Student: The target is thioredoxin from Eubacteriales.

Target sequence: MIVQQLFESGMSFEVFAPNDHDVNMEKLLKIYEQIQLDEEFINKIKFIHKNIYILVFAELWCPDCIINLPAIKKISEVNPNITFRILPRDGYEQYMEPYKIGGKPKIPTCVIFNDKFEEIGAFIEYPKILRDIVNKGNQVEVIVAKRKYHKGEYVVDTIKEIFDLIMKAI

Starting nanobody, numbered sequentially along the chain: QVQLQESGGGLVQAGGSLRLSCAGSGRTSNIYLYAWFRQAPGKEREFVSSINVLTGVAVYRDSVKGRFTIARDNAANAVYLQMNSLKPEDTAVYYCAAYGKKGSGKYWGQGTQVTVSS

Predicted complex (target, then binder):
């Protein structure tokens, strides 16, 4: 299947984001290190016994990718049945067509597949908690929420959103 | 910091074969993936094939699978696209692309014309 071949051709996290003291990599690691998951949630993630594959379209220069990739890295480390690979956006836009927002291929786009490589969900750009505030909040609320987001304060919400997408399908 | 040069394009009759080459120079050790794209007149650029440098895994667009083969020569810093059973709809400018680790660079060649006559 083309989607399985695309997944298998993608970068591992270590190839995408080598630890070389780049400013973006340092921010990514800082956000990763501040993730705290309670034990009950960790156990729920560990109970996923089916293989789950996440194809990520991302660029290291993209702030939303820096903030949300730690979430994907964390959930895959908690449960080895959950794996991901990263492809760039540039050159791969035709595979992002179903996930465009306002006609634009937003990144990160994280497409989630079951063990037969059938799509079971997608996470696009940033978590719903932020999207809801941006769409419904006044100017002050939006500014405050974006500041919290850039500090990584919603990364656990990204993990929960991905977990919910997986659980809905299995 | 990576330069790509395609060659091997030309005019061929339907059912024929061509072998495209993409020679890389510069900091090619940072490349994790090579790809071929094509663009027919009036159409958007489309993915044809790719190969992961580290794993050797190849990906093909469905319409070329079984007819096209991508291969890499690590020692020569070159990527090849063997195109068999060519069809008029394969007529396009073919571009080689290379993707750097870390998402650090995307490099494109100038393209080589492939024309398949009926």

All structures and binding changes here come from a computational model, not from measurement.

Is K106P a substitution I'd regret ordering?

Tutor: No, it improves predicted binding. The starting nanobody has no reliable placement on the target, whereas this variant docks with its CDR3 Pro106 against target Asp90. Proline restricts the backbone, so it may steady the loop. This variant becomes the reference, the design to build on and compare against.

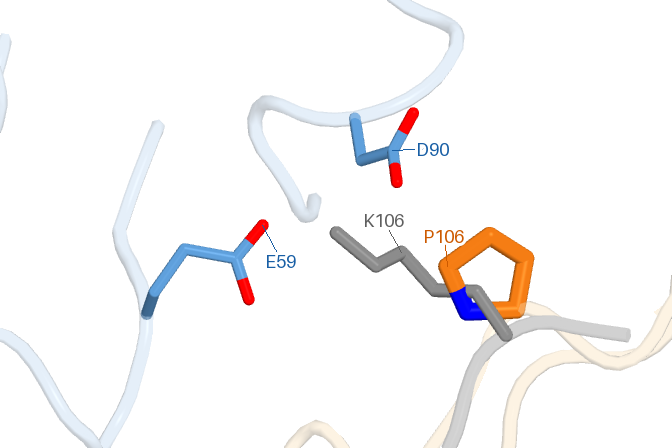
K106P near target Glu59 and Asp90, with the old side chain gray, the new one orange and target residues blue. Here and below, any dashes link polar atoms that lie close in one sampled model; the discussion ignores those that don't recur across predictions.

Student: Does L33Q improve binding to the target?

Tutor: No, predicted binding gets worse. Leu33 in CDR1 rests against target Tyr92, and with glutamine the model cannot place the binder reliably. A polar amide is probably a poorer partner for that aromatic ring, so Leu33 stays.

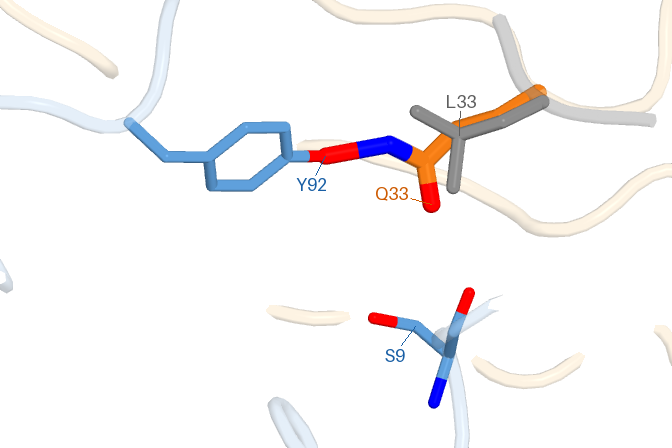
L33Q near target Ser9 and Tyr92.

Student: Does the G103K variant bind more tightly or more loosely than the reference?

Tutor: Far more loosely, by prediction. Gly103 in CDR3 only grazes target Phe16 and Glu59, and lysine leaves the docking uncertain. Pairing with Glu59 might look attractive, but the long side chain may not fit there.

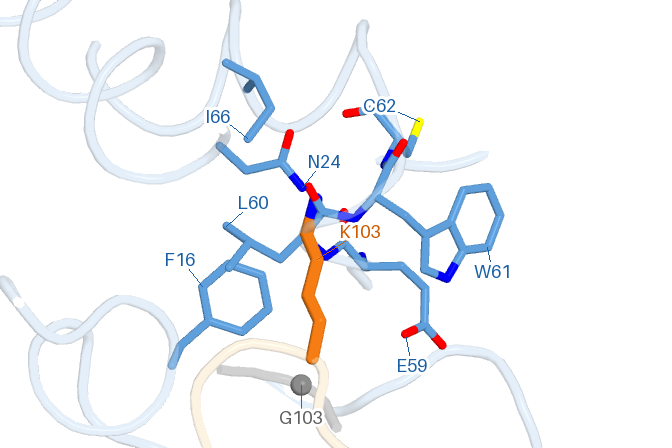
G103K laid onto the earlier pose, near target Phe16, Glu59, Leu60 and Trp61.

Student: S50E: keep or toss?

Tutor: Toss; modelled binding worsens sharply. Ser50 in CDR2 lightly brushes target Tyr92, and glutamate yields no convincing complex. A larger, charged group is probably hard to accommodate beside that ring.

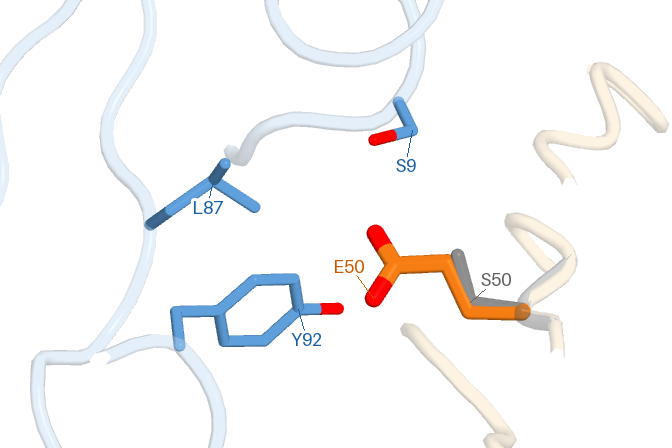
S50E laid onto the earlier pose, near target Ser9, Leu87 and Tyr92.

Student: Does the V59H variant hold on to the target more tightly?

Tutor: Seemingly not; its predicted grip loosens greatly. Val59 in CDR2 nestles against Ile2, Gln5 and Leu6 of the target's first helix. With histidine no clear binding mode emerges, perhaps because a bigger, more polar ring suits this largely hydrophobic patch poorly.

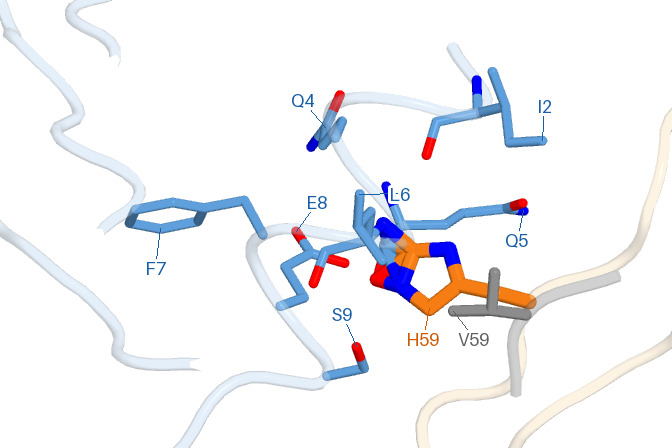
V59H near target Ile2, Gln5 and Leu6.

Student: Would G103S be a step backward for this binder?

Tutor: No, it is a large predicted step forward. Where glycine hardly reaches the target, Ser103 lies against target Glu59 and Leu60, hydrogen bonding to Glu59 and to the Leu60 backbone. Binder Lys102 loses a backbone hydrogen bond with target Val15, but the small polar serine appears to more than repay that. G103S joins the reference.

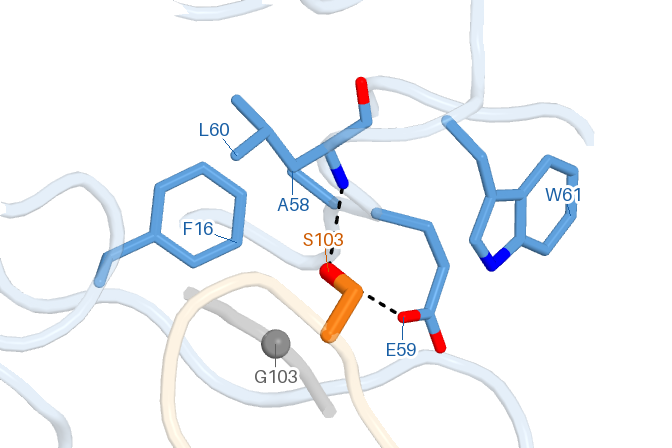
G103S near target Phe16, Glu59 and Leu60.

Student: Would I regret ordering S103V?

Tutor: Probably; computed binding gets much worse. Serine's bonds to target Glu59 and Leu60 give way to a complex the model cannot settle on. Valine has no hydroxyl and branches close to the backbone, and either could be the problem.

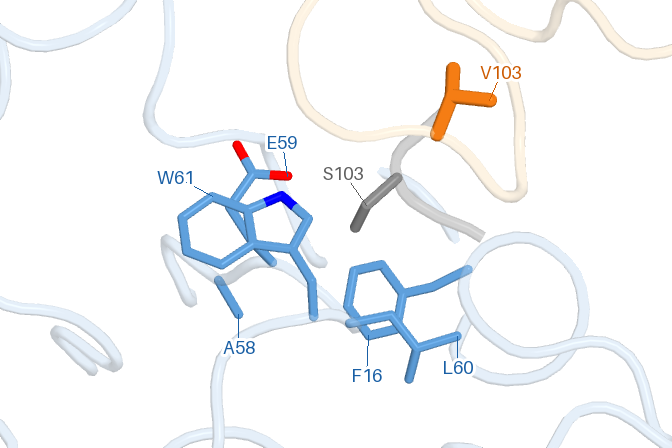
S103V laid onto the earlier pose, near target Phe16, Glu59 and Leu60.

Student: Does S103W improve binding?

Tutor: No, it is predicted to make binding far worse. Again, serine's close fit against target Glu59 and Leu60 is replaced by an unreliable placement. The indole is probably too bulky for that spot, so Ser103 stays.

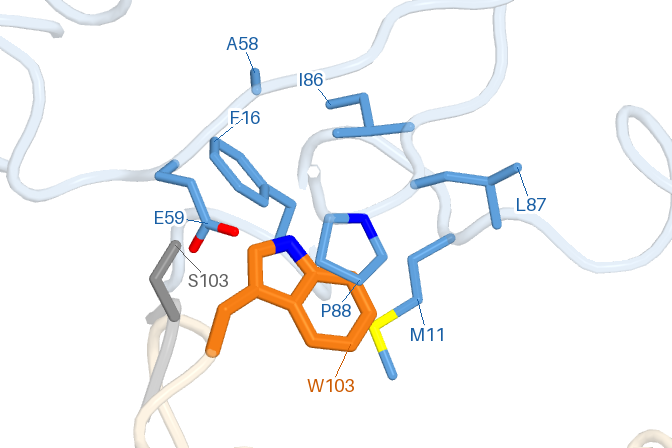
S103W with target Met11, Phe16, Glu59 and Pro88.

Student: With A58Q and P106L together, is binding tighter or looser than in the reference?

Tutor: Much looser, the model suggests. Binder Ala58 in CDR2 skims target Gln5, and Pro106 leans on target Asp90, but the double variant has no dependable docking. Crowding by glutamine or a floppier CDR3 could be responsible; this variant cannot separate them.

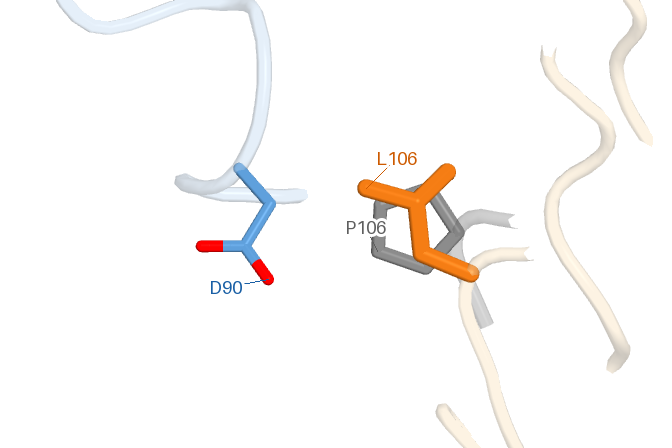
P106L near target Asp90.

Student: Y32W with K102G: keep or toss?

Tutor: Keep; predicted binding improves greatly. In CDR1, Tyr32 contacts only target Met11, while Trp32 spreads across Gly10, Met11, Val15 and Pro88, a nonpolar surface that plausibly suits the larger ring.

In CDR3, Lys102 touches target Pro18, Asp22 and Leu60 and forms a salt bridge with Asp20. Gly102 gives those up, but keeps the backbone hydrogen bond with target Phe16 and regains the one with Val15, perhaps by letting the main chains draw closer. Neither substitution can take the credit alone, and both enter the reference.

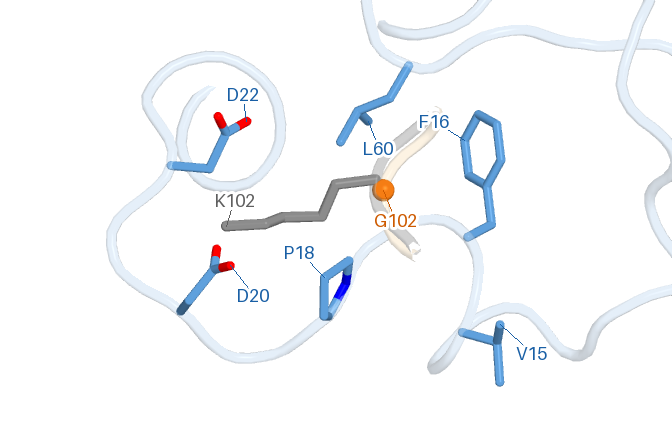
K102G near target Val15, Phe16, Pro18 and Asp20.

Student: Does the L33M variant hold on more tightly?

Tutor: Seemingly not; its modelled grip stays similar. Met33 keeps leucine's contact with target Tyr92 and adds Pro88, while binder Asn52 gains a hydrogen bond to the target's Gly10 backbone. The contacts don't explain why these additions bring no benefit. The reference keeps Leu33.

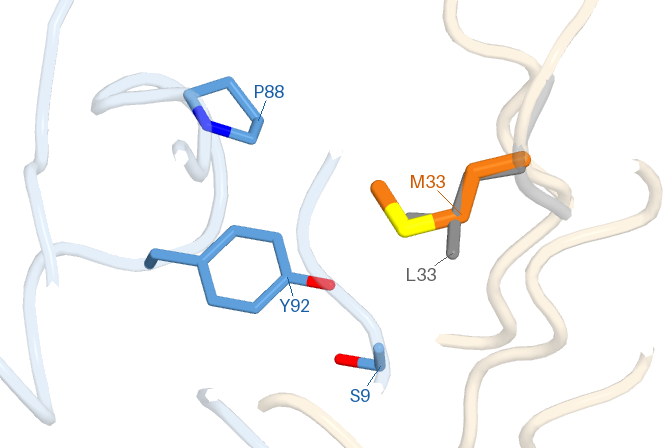
L33M near target Pro88 and Tyr92.

Student: Would G102A be a step backward?

Tutor: No, the prediction is more like standing still. Ala102 retains the backbone bond with target Val15, loses the one with Phe16 and touches Pro18. Binder Asn52 also picks up a bond to the target's Gly10 backbone. The gains and loss may cancel, and Gly102 stays.

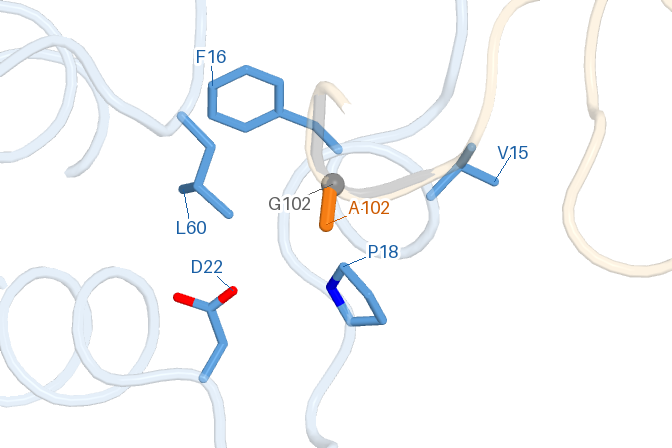
G102A near target Val15, Phe16 and Pro18.

Student: Is S103I an order I'd regret?

Tutor: Probably; binding is expected to weaken. Ile103 still touches target Leu60, but serine's hydrogen bonds to Glu59 and Leu60 are gone, and binder Leu33 comes away from target Tyr92. Hydrophobic contact seems a poor replacement for those bonds.

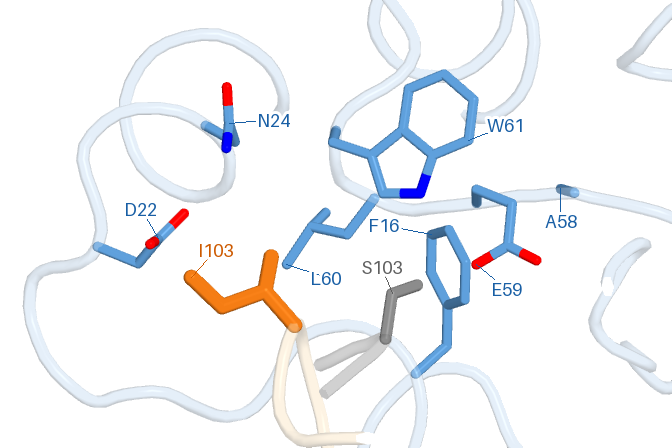
S103I near target Glu59, Leu60 and Trp61.

Student: Does G102V improve binding?

Tutor: No, it makes computed binding worse. Val102 sits against target Pro18 and Leu60 but forfeits both backbone bonds, to Val15 and Phe16. Binder Leu33 also loses target Tyr92. Taken with alanine, this suggests that a methyl group is tolerated while a branched side chain displaces the main chain.

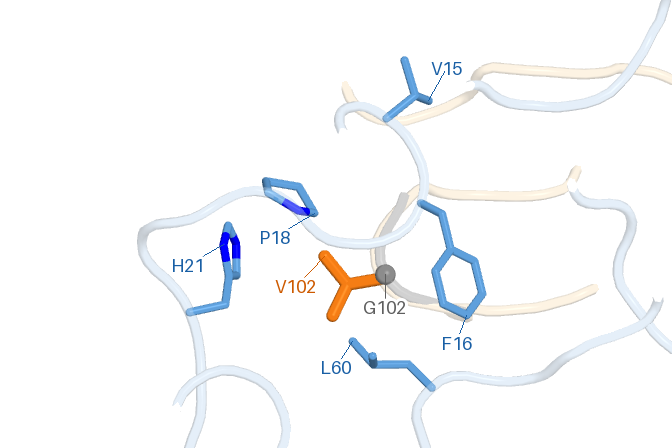
G102V near target Val15, Phe16, Pro18 and Leu60.

Student: Does the S103D variant bind more tightly or more loosely?

Tutor: More loosely, according to the model. Asp103 touches target Leu60 and bonds to the Trp61 backbone, but serine's two hydrogen bonds disappear, as does the contact between binder Leu33 and target Tyr92. Aspartate may be repelled by target Glu59, so polarity alone seems insufficient.

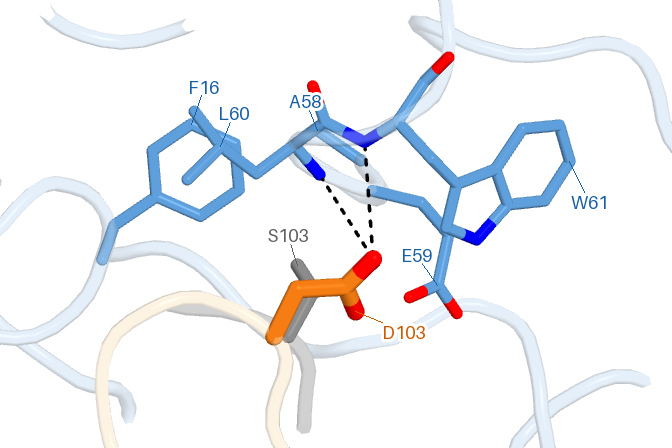
S103D near target Glu59, Leu60 and Trp61.

Student: S103R with P106L: keep or toss?

Tutor: Toss; predicted binding falls steeply. Arg103 trades serine's bonds to target Glu59 and Leu60 for a salt bridge with Asp22, while Leu106 touches target Asp90 as proline does. Binder framework residue Phe47 loses its contact with target Tyr92 and its backbone hydrogen bond to Gln94. That hints at a wider shift of the binder, though neither substitution can be singled out.

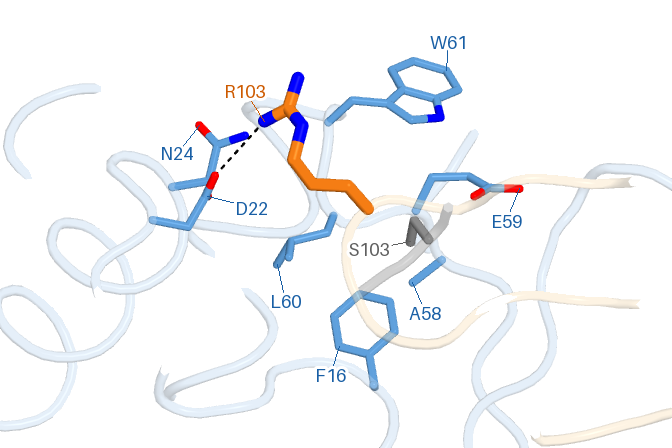
S103R near target Asp22, Glu59 and Leu60.

Student: Does the V59A variant hold the target more firmly?

Tutor: Seemingly not; its computed grip is far weaker. Valine covers target Ile2, Gln5 and Leu6, and trimming it to alanine leaves no trustworthy docking. Since histidine also fares badly, this patch probably needs a nonpolar side chain of about valine's size.

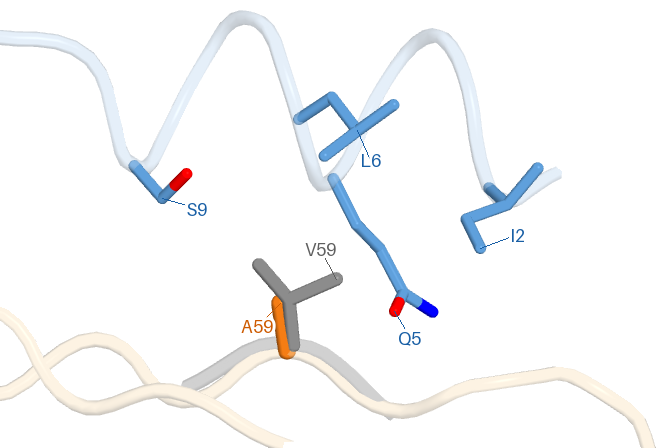
V59A laid onto the earlier pose, near target Ile2, Gln5 and Leu6.

Student: Would Y99L be a step backward?

Tutor: Yes, predicted binding worsens greatly. Tyr99 in CDR3 lies against target Pro88 and Tyr92 and hydrogen bonds to the Asp90 backbone. With leucine the binder's position becomes uncertain, plausibly because it offers neither the flat ring nor the hydroxyl.

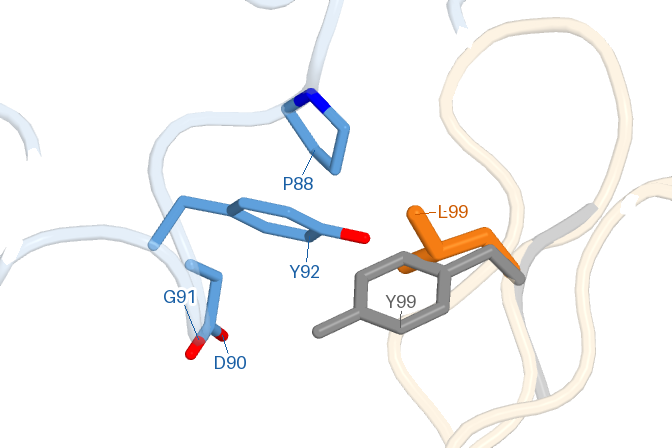
Y99L laid onto the earlier pose, near target Pro88, Asp90 and Tyr92.

Student: Which design comes out best overall?

Tutor: The one carrying Y32W, K102G, G103S and K106P. It is predicted to bind far better than the start, with a confidently modelled interface.

Final sequence: QVQLQESGGGLVQAGGSLRLSCAGSGRTSNIWLYAWFRQAPGKEREFVSSINVLTGVAVYRDSVKGRFTIARDNAANAVYLQMNSLKPEDTAVYYCAAYGKGSSGPYWGQGTQVTVSS

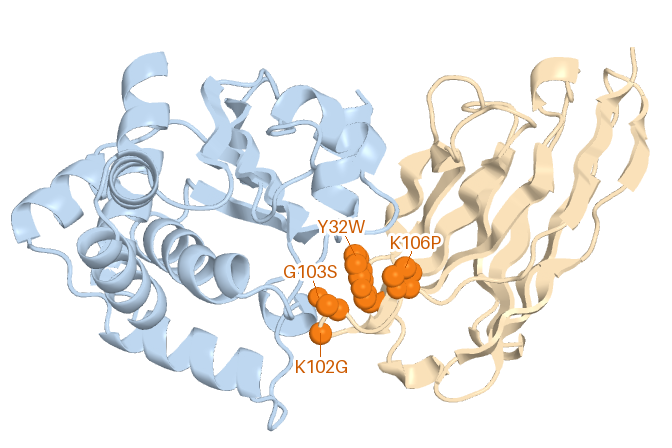
The final complex, with the target pale blue, the binder pale orange and the side chains that differ from the start as orange spheres.

Student: What does this target want from a binder?

Tutor: In CDR3, the predictions favor serine at 103, small and able to hydrogen bond with target Glu59 and Leu60. They favor glycine or alanine at 102, where the backbone meets target Val15, and proline at 106 beside target Asp90.

They also favor well-fitted nonpolar and aromatic surfaces: valine at 59 against the target's first helix, leucine or methionine at 33 against target Tyr92, and tyrosine at 99 over target Pro88 and Tyr92. Tryptophan at 32 covers the patch around target Met11, though its predicted gain is seen only together with Gly102. Binder framework residues Phe37 and Phe47 add contacts between target Gly91 and Tyr95, but no variant substitutes them.

The predictions argue against bulky, branched or charged residues at 103, valine at 102, glutamine at 33, glutamate at 50, leucine at 99, and histidine or alanine at 59. Extra contacts or a new salt bridge do not guarantee better predicted binding, especially when they cost existing hydrogen bonds.